# Nanobody designs against a MoaD/ThiS family protein

Target, a MoaD/ThiS family protein from Thermoprotei: MKVKIRLYALLKDLYGLSEEVLEFNEDRVSVEKILQKISEKNDKIRDFMRSRGESIIILLNGVYAPPDTLVRDGDTLDLLPPASGGS

Starting nanobody (both chains numbered sequentially): QVQLVESGGGLVQAGGSLRLSCAASGLTYRIGVMGWFRQAPGKEREFVAAIRAAGGAEYADSVKGRFTISRDNSKNTQYLQMNSLKPEDTAVYYCAARLNMFGDLSEGFKYWGQGTQVTVSS

The predicted pose of the binder on its target:
């Protein structure tokens, strides 16, 4: 399966890309597995996730998605940082 | 506020089994990791097992193969099946939870239950 990830604001800056298509061998994978793969690809995003990961807002096709939500081929996952007064 | 309530502790003979349960309340959707720790008298609290929301689990070497952690996300409840119990498993067992799904599963727990006594007699 293939999923498009999109990273916003601070997360985009840490990751170095605003979007990417990730590929998995499985037909469905959890949101959690996708986020783990993102953290493995980039040390800065991994460090942010370890320290403040609960504050990241995850939308699957525009709708809040808990970590155990299954993602299908062609889905889009948006990663938004926590709101801040300086952003 | 988050509240963790353990049940299922007690006295059992060596070689026996117990199943611990822990229900979480005061949270709706954000528990990234649930786990169990234990503390024997005069010892430091030690990691036993933890499980992610999507089902990935880790175990301390001392319990691997004998204990199984599981969770039911619809009930915000986790379970610890303890088989082949030994006297050295005697301890107070604590339910624990953290919101952040990232990082080592043995660390970073912020919410704790009151503990349930498990006593394994020889």
């Amino acid at each position: 399966m293939k999923v498009k990830i999109r990273l916003y604001a601070l997360l985009k800056d840490l990751y170095g890309l605003s979007e990417e298509v990730l590929e998995f061998n499985e037909d469905r994978v959890s949101v959690e597995k996708i986020l783990q793969k993102i953290s493995e690809k980039n040390d800065k995003i991994r460090d942010f996730m370890r320290s403040r990961g609960e504050s990241i807002i995850i939308l699957l096709n525009g709708v809040y998605a808990p970590p155990d939500t299954l993602v299908r081929d062609g889905d889009t996952l948006d990663l938004l940082p926590p709101a801040s007064g300086g952003s | 506020q988050v509240q963790l309530v353990e049940s299922g502790g007690g006295l059992v003979q060596a070689g026996g089994s117990l199943r611990l349960s822990c229900a979480a309340s005061g949270l709706t959707y954000r528990i990234g990791v649930m786990g169990w720790f234990r503390q024997a008298p005069g010892k430091e609290r030690e990691f036993v097992a933890a499980i992610r929301a999507a089902g990935g689990a880790e175990y301390a070497d001392s319990v691997k193969g004998r204990f199984t952690i599981s969770r039911d996300n619809s009930k915000n409840t986790q379970y610890l099946q303890m088989n082949s119990l030994k006297p050295e498993d005697t301890a107070v067992y604590y339910c624990a939870a953290r919101l952040n799904m990232f990082g080592d599963l043995s660390e970073g727990f912020k919410y704790w239950g009151q503990g349930t006594q498990v006593t394994v007699s020889s």

Every structure and binding outcome here was computed, and none came from experiment.

## Design 1

Gly56→Ser, in the binder's CDR2, had a neutral predicted effect. Glycine had made no stable contact, and serine only grazed target Glu32, apparently too little to matter. The starting design remained the current lead.

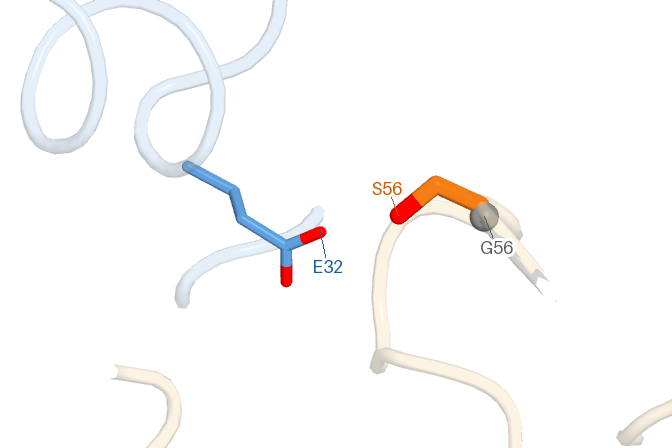
Gly56→Ser beside target Glu32, with the old side chain gray, the new one orange and target residues blue. Throughout, dashed lines are the polar contacts of just the one model drawn; the text goes by what most predictions agree on, which may be fewer bonds.

## Design 2

Tyr29→Val in CDR1, together with Gly56→Ser, was expected to enhance affinity, and this became the current lead. Tyr29 had brushed target Tyr64, whereas neither new residue held a contact. Elsewhere, binder Arg30, Met101 and Phe102 gained contacts with target Asp68, Gln36 and Ser39, respectively, while binder Asn73 lost its hydrogen bond to Asp68. Since Ser56 alone had been neutral, Val29 probably helped, perhaps by letting the loops resettle.

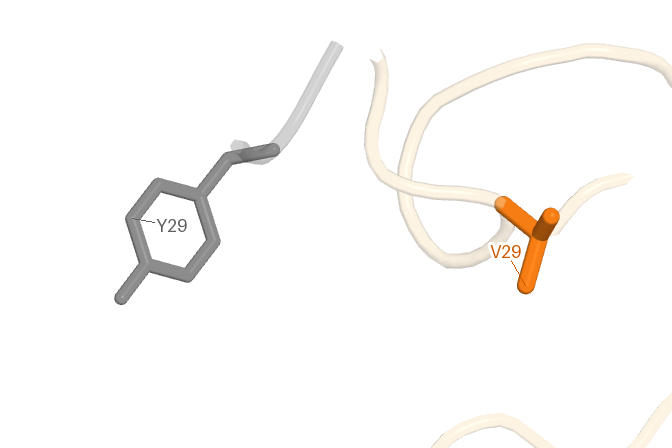
Tyr29→Val, with the old binder overlaid on the new pose and no target residue near enough to draw.

## Design 3

For Ala57→Thr in CDR2 with Met101→Phe in CDR3, the predicted effect was strongly negative. No reliable binding pose emerged. Ala57 had made no stable contact, but Met101 had packed against target Glu32, Leu35 and Pro67, its backbone hydrogen-bonding to Gln36. A rigid ring may fit there less well than flexible methionine, although the two mutations were not separated.

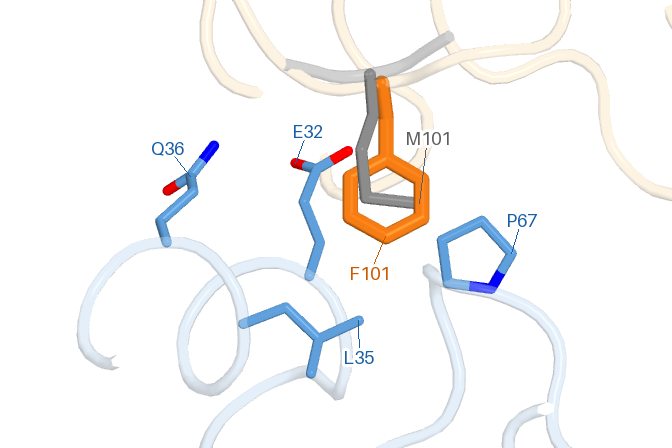
Met101→Phe among target Glu32, Leu35, Gln36 and Pro67.

## Design 4

Met101→Gln alone was expected to reduce affinity sharply, and the model could not place the binder with confidence. Glutamine has a similar reach to methionine but ends in a polar amide. The patch around target Leu35 and Pro67 therefore seemed to need a nonpolar partner.

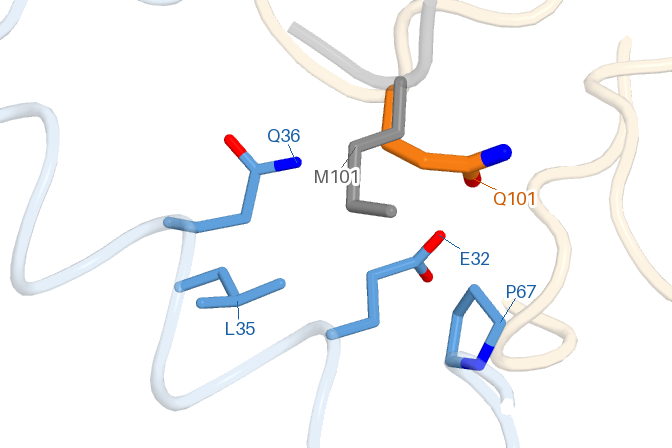
Gln101 overlaid on the earlier pose beside target Glu32, Leu35, Gln36 and Pro67.

## Design 5

Phe109→Tyr in CDR3 had a positive predicted effect and was carried forward. Neither ring held a target contact, so the benefit was presumably indirect. Binder Asn73 regained its hydrogen bond to target Asp68, and binder Leu99 packed against target Glu54. Target Pro67 exchanged binder Met101 for binder Arg30 as a partner.

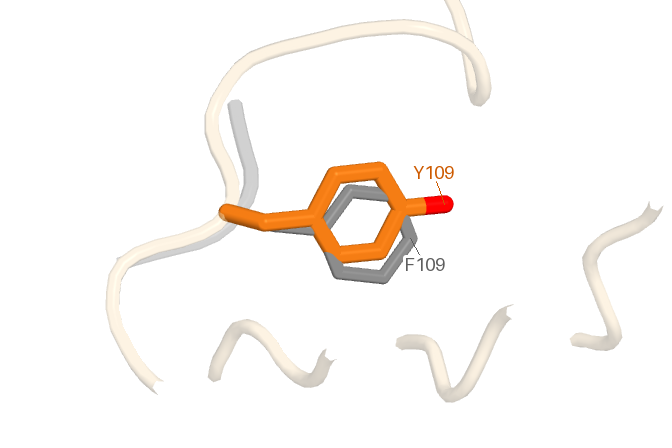
Phe109→Tyr, with no target residue close enough to show.

## Design 6

With Leu99→Lys in CDR3, affinity was expected to fall. Leucine had rested against target Glu54, but lysine hardly reached it and formed no salt bridge despite the opposite charge. The hydrogen bond from binder Asn73 to target Asp68 also disappeared. Lysine had apparently given up useful packing without an electrostatic return.

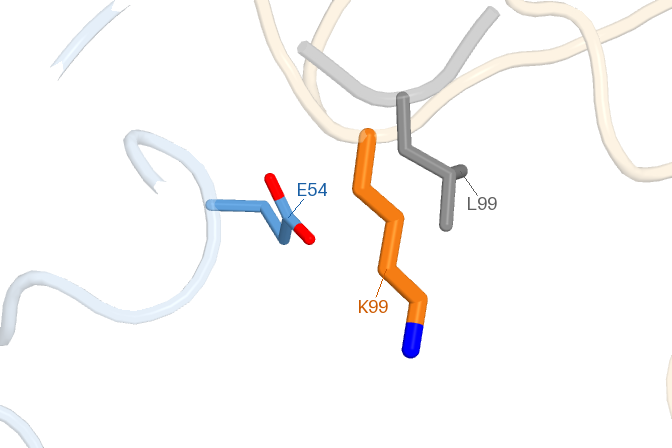
Leu99→Lys next to target Glu54.

## Design 7

The predicted effect of Ala54→Tyr in CDR2 was severely negative. Alanine had sat against target Glu32 and Asp68, with a backbone hydrogen bond to Glu32. Tyrosine left no dependable pose, probably because its ring was too bulky for such close quarters.

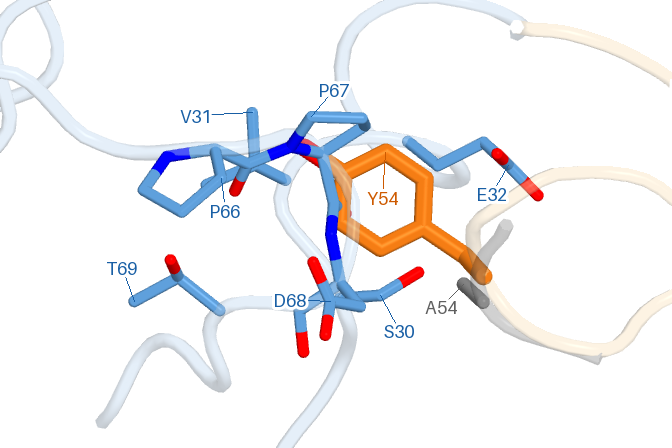
Tyr54 overlaid on the earlier pose near target Ser30, Glu32, Pro67 and Asp68.

## Design 8

Phe102→Ile and Gly103→Arg, both in CDR3, were together expected to reduce affinity greatly. The binder's placement became uncertain. Phe102 had spread across target Leu35, Ser39, Met49, Arg50 and Gly53, while Gly103 had just skimmed Arg50. Isoleucine may have covered too little of that surface, or arginine may have crowded and repelled Arg50.

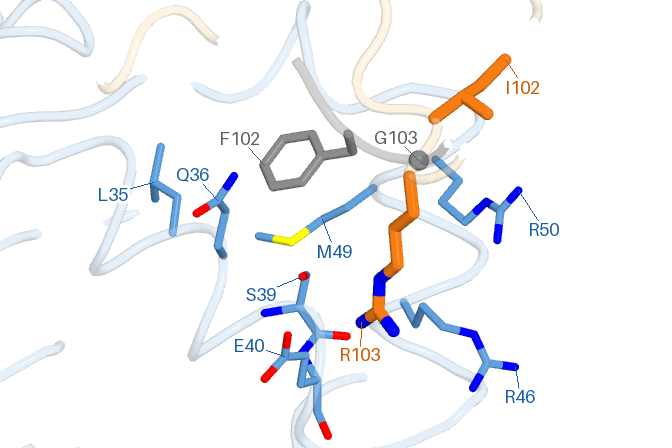
Phe102→Ile and Gly103→Arg overlaid on the earlier pose near target Leu35, Ser39, Met49 and Arg50.

## Design 9

On its own, Gly103→Asp had a strongly negative predicted effect. Aspartate could in principle pair with target Arg50, yet no credible complex formed. With both charges now tried here, a lack of room or a need for glycine's backbone freedom seemed likelier than a charge mismatch.

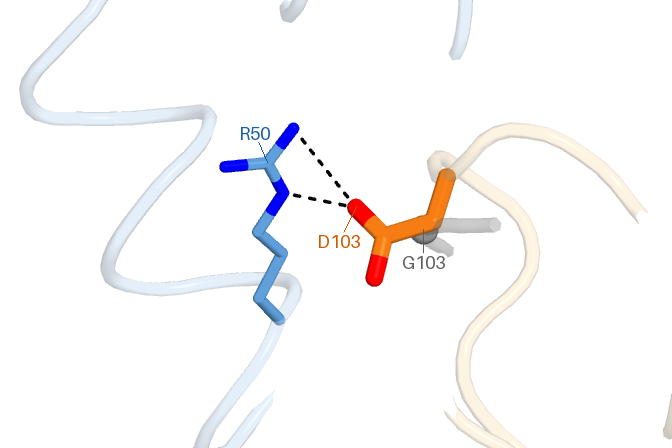
Gly103→Asp beside target Arg50.

## Design 10

A steep reduction in affinity was expected from Ser56→Arg, Phe102→Leu and Gly103→Glu together. No pose could be trusted. Binder Ser56 had only lightly touched target Glu32 and Gln36, whereas the other mutations removed the broadly packed ring and its neighboring glycine. Design 9 suggested that replacing the glycine could suffice, so leucine and arginine could not be judged individually.

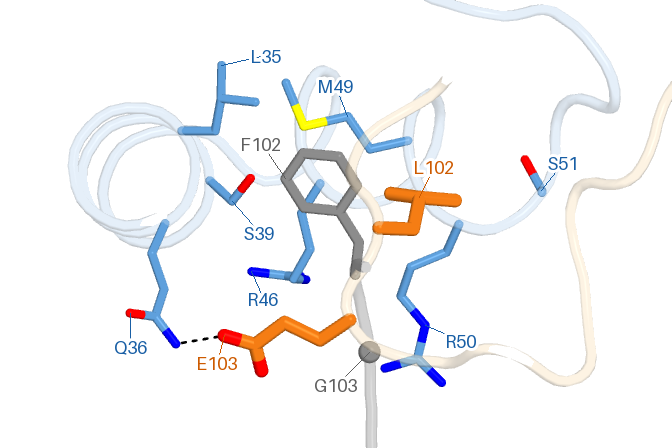
Phe102→Leu and Gly103→Glu near target Leu35, Met49 and Arg50.

## Design 11

Phe102→Val with Glu107→Asp, both in CDR3, gave a heavily negative predicted effect. The binder again lacked a reliable pose, this time with Gly103 intact. Because Glu107 had made no stable contact, the likelier cause was valine's short reach across target Leu35 and Met49, though neither mutation was tested alone.

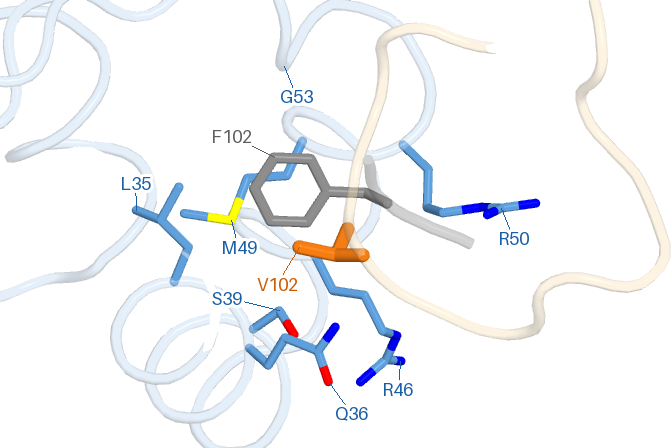
Phe102→Val facing target Leu35, Ser39, Met49 and Arg50.

## Design 12

Combining Phe102→Tyr with Gly103→Leu was expected to reduce affinity drastically. The complex could not be modelled confidently. Tyrosine kept the ring but brought a hydroxyl to a partly nonpolar site, while leucine added bulk beside target Arg50. Either could have been responsible.

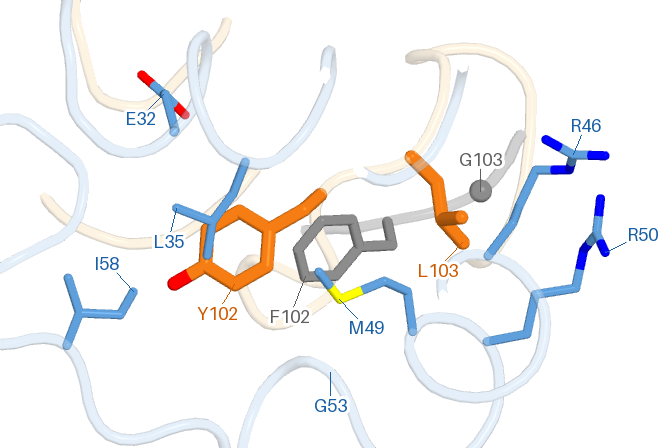
Phe102→Tyr and Gly103→Leu near target Leu35, Met49, Arg50 and Gly53.

## Design 13

Asn100→Arg in CDR3 had a large negative predicted effect. Asparagine had hydrogen-bonded to target Glu54 and to the backbone of target Met49 and Arg50. Arginine kept only the Arg50 bond and packed against target Ser51 and Glu54. Binder Arg71 gained a salt bridge to target Asp68, but binder Ala53 and Met101 lost contacts with target Glu32. The long side chain seemingly could not reproduce the compact amide's geometry.

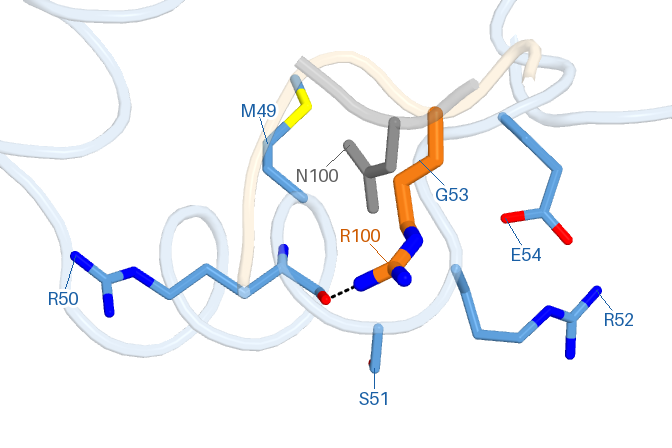
Asn100→Arg beside target Met49, Arg50, Ser51 and Glu54.

## Design 14

Val29→Tyr and Val33→Pro in CDR1, with Tyr109→Phe in CDR3, were expected to enhance affinity, making this the current lead. None of these positions held a target contact before or after. Binder Met101 regained target Pro67, while binder Arg30 lost it along with a salt bridge to target Asp68, so contacts did not explain the gain.

Two mutations were reversions, leaving Pro33 as the only difference from the neutral Design 1. That pointed to proline, which may have stiffened the end of CDR1.

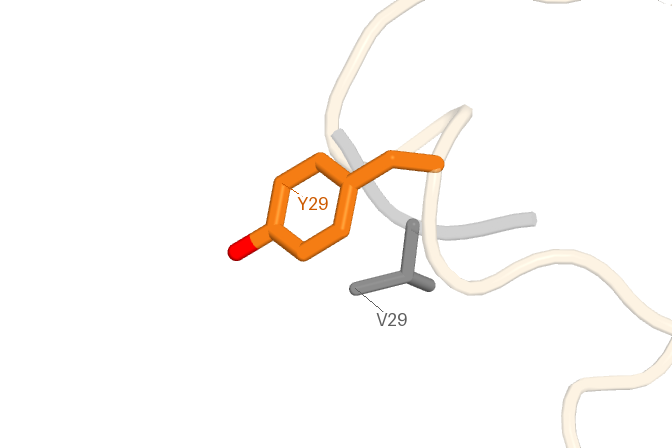
Val29→Tyr, with no target residue within drawing range.

## Design 15

For Asn100→Pro with Phe102→His, the predicted effect was deeply negative. No convincing pose remained. Proline could not donate asparagine's hydrogen bonds and would constrain CDR3, while histidine offered target Leu35 and Met49 a smaller, more polar ring. Their separate contributions were unresolved.

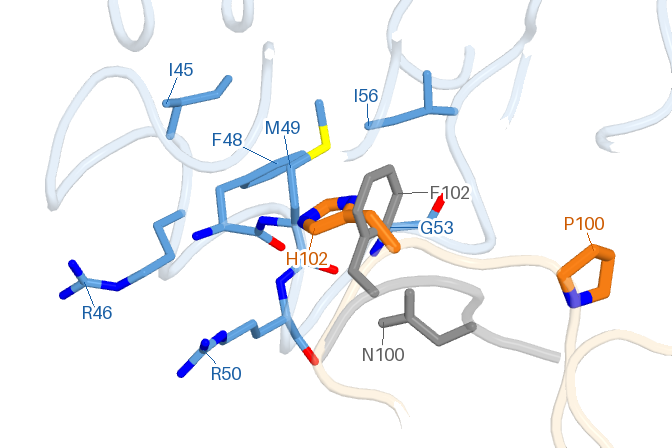
Asn100→Pro and Phe102→His overlaid on the earlier pose near target Met49, Arg50 and Gly53.

## Design 16

Ala54→Asp in CDR2 was expected to enhance affinity and was adopted into the current lead. Aspartate lost alanine's backbone hydrogen bond to target Glu32, but still packed there and added a hydrogen bond to target Ser30. Binder Arg52 formed a salt bridge with Glu32, while binder Met101 lost contact with target Pro67. The new polar interactions apparently outweighed the closeness of two negative charges, and aspartate was compact enough to fit where tyrosine seemingly had not.

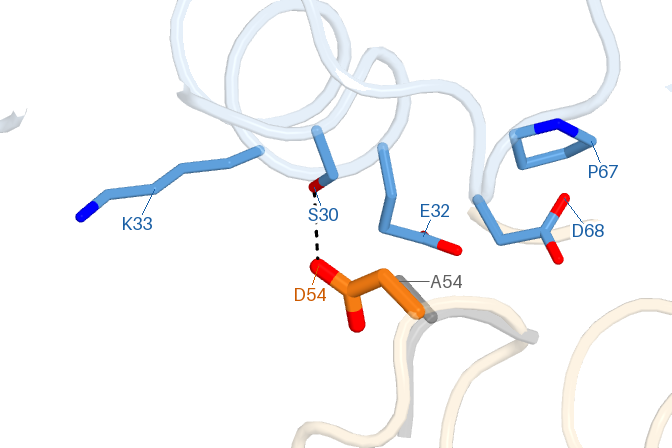
Ala54→Asp near target Ser30, Glu32 and Lys33.

## Design 17

Asn100→Ser was expected to reduce affinity substantially, and the binder had no well-defined pose. Serine's short hydroxyl probably could not span target Glu54 and the backbone of Met49 and Arg50. Alongside the arginine result, this suggested that the site required a particular length and hydrogen-bonding pattern.

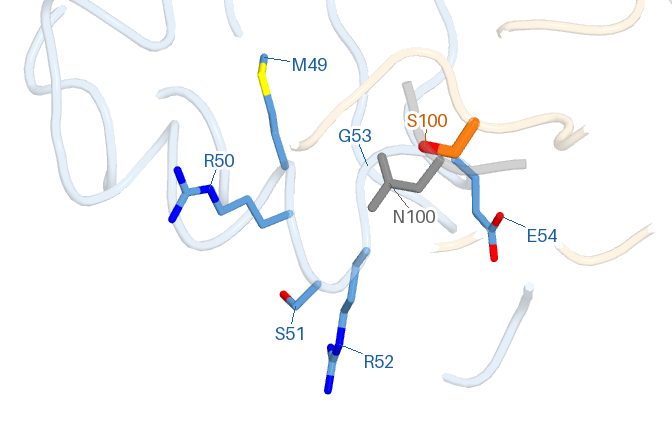
Asn100→Ser beside target Met49, Arg50, Gly53 and Glu54.

## What the predictions favor

Design 16 was the best overall, with a confidently modelled interface and a large expected gain in affinity over the start. It retained Val33→Pro, Ala54→Asp and Gly56→Ser.

Its sequence: QVQLVESGGGLVQAGGSLRLSCAASGLTYRIGPMGWFRQAPGKEREFVAAIRADGSAEYADSVKGRFTISRDNSKNTQYLQMNSLKPEDTAVYYCAARLNMFGDLSEGFKYWGQGTQVTVSS

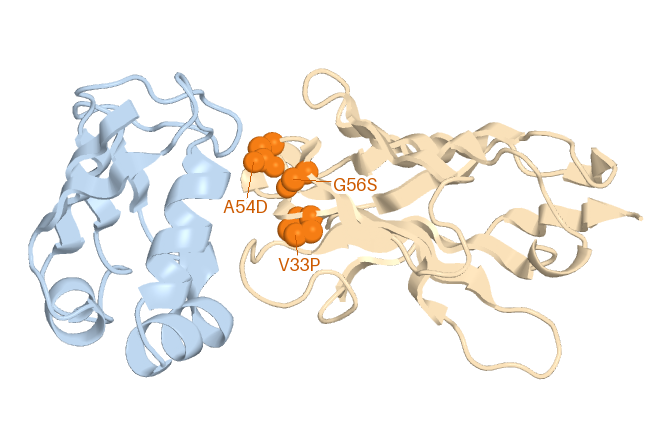
The complete complex, with the target pale blue, the binder pale orange and side chains differing from the start as orange spheres.

The predictions favored a closely fitted CDR3 against the target's helices. Binder position 100 suited asparagine, whose amide linked target Glu54 with the Met49 and Arg50 backbone. Position 101 suited flexible, nonpolar methionine against target Glu32 and Leu35. Phenylalanine at 102 covered target Leu35, Gln36, Ser39, Met49, Arg50 and Gly53. Every design replacing it fared much worse, although each also carried another mutation. Position 103 appeared to need glycine.

In CDR2, the favored arrangement was binder Arg52 paired with target Glu32, binder Ala53 against target Glu32 and Pro67, and a compact aspartate at 54 bonding to target Ser30. Framework Asn73 added a hydrogen bond to target Asp68, and Pro33 seemed to help indirectly.

The predictions argued against a bulky ring at binder position 54, a longer or shorter substitute at 100, and a polar side chain at 101. They also disfavored relying on opposite charge alone, as with Lys99 or Asp103, at the expense of fit.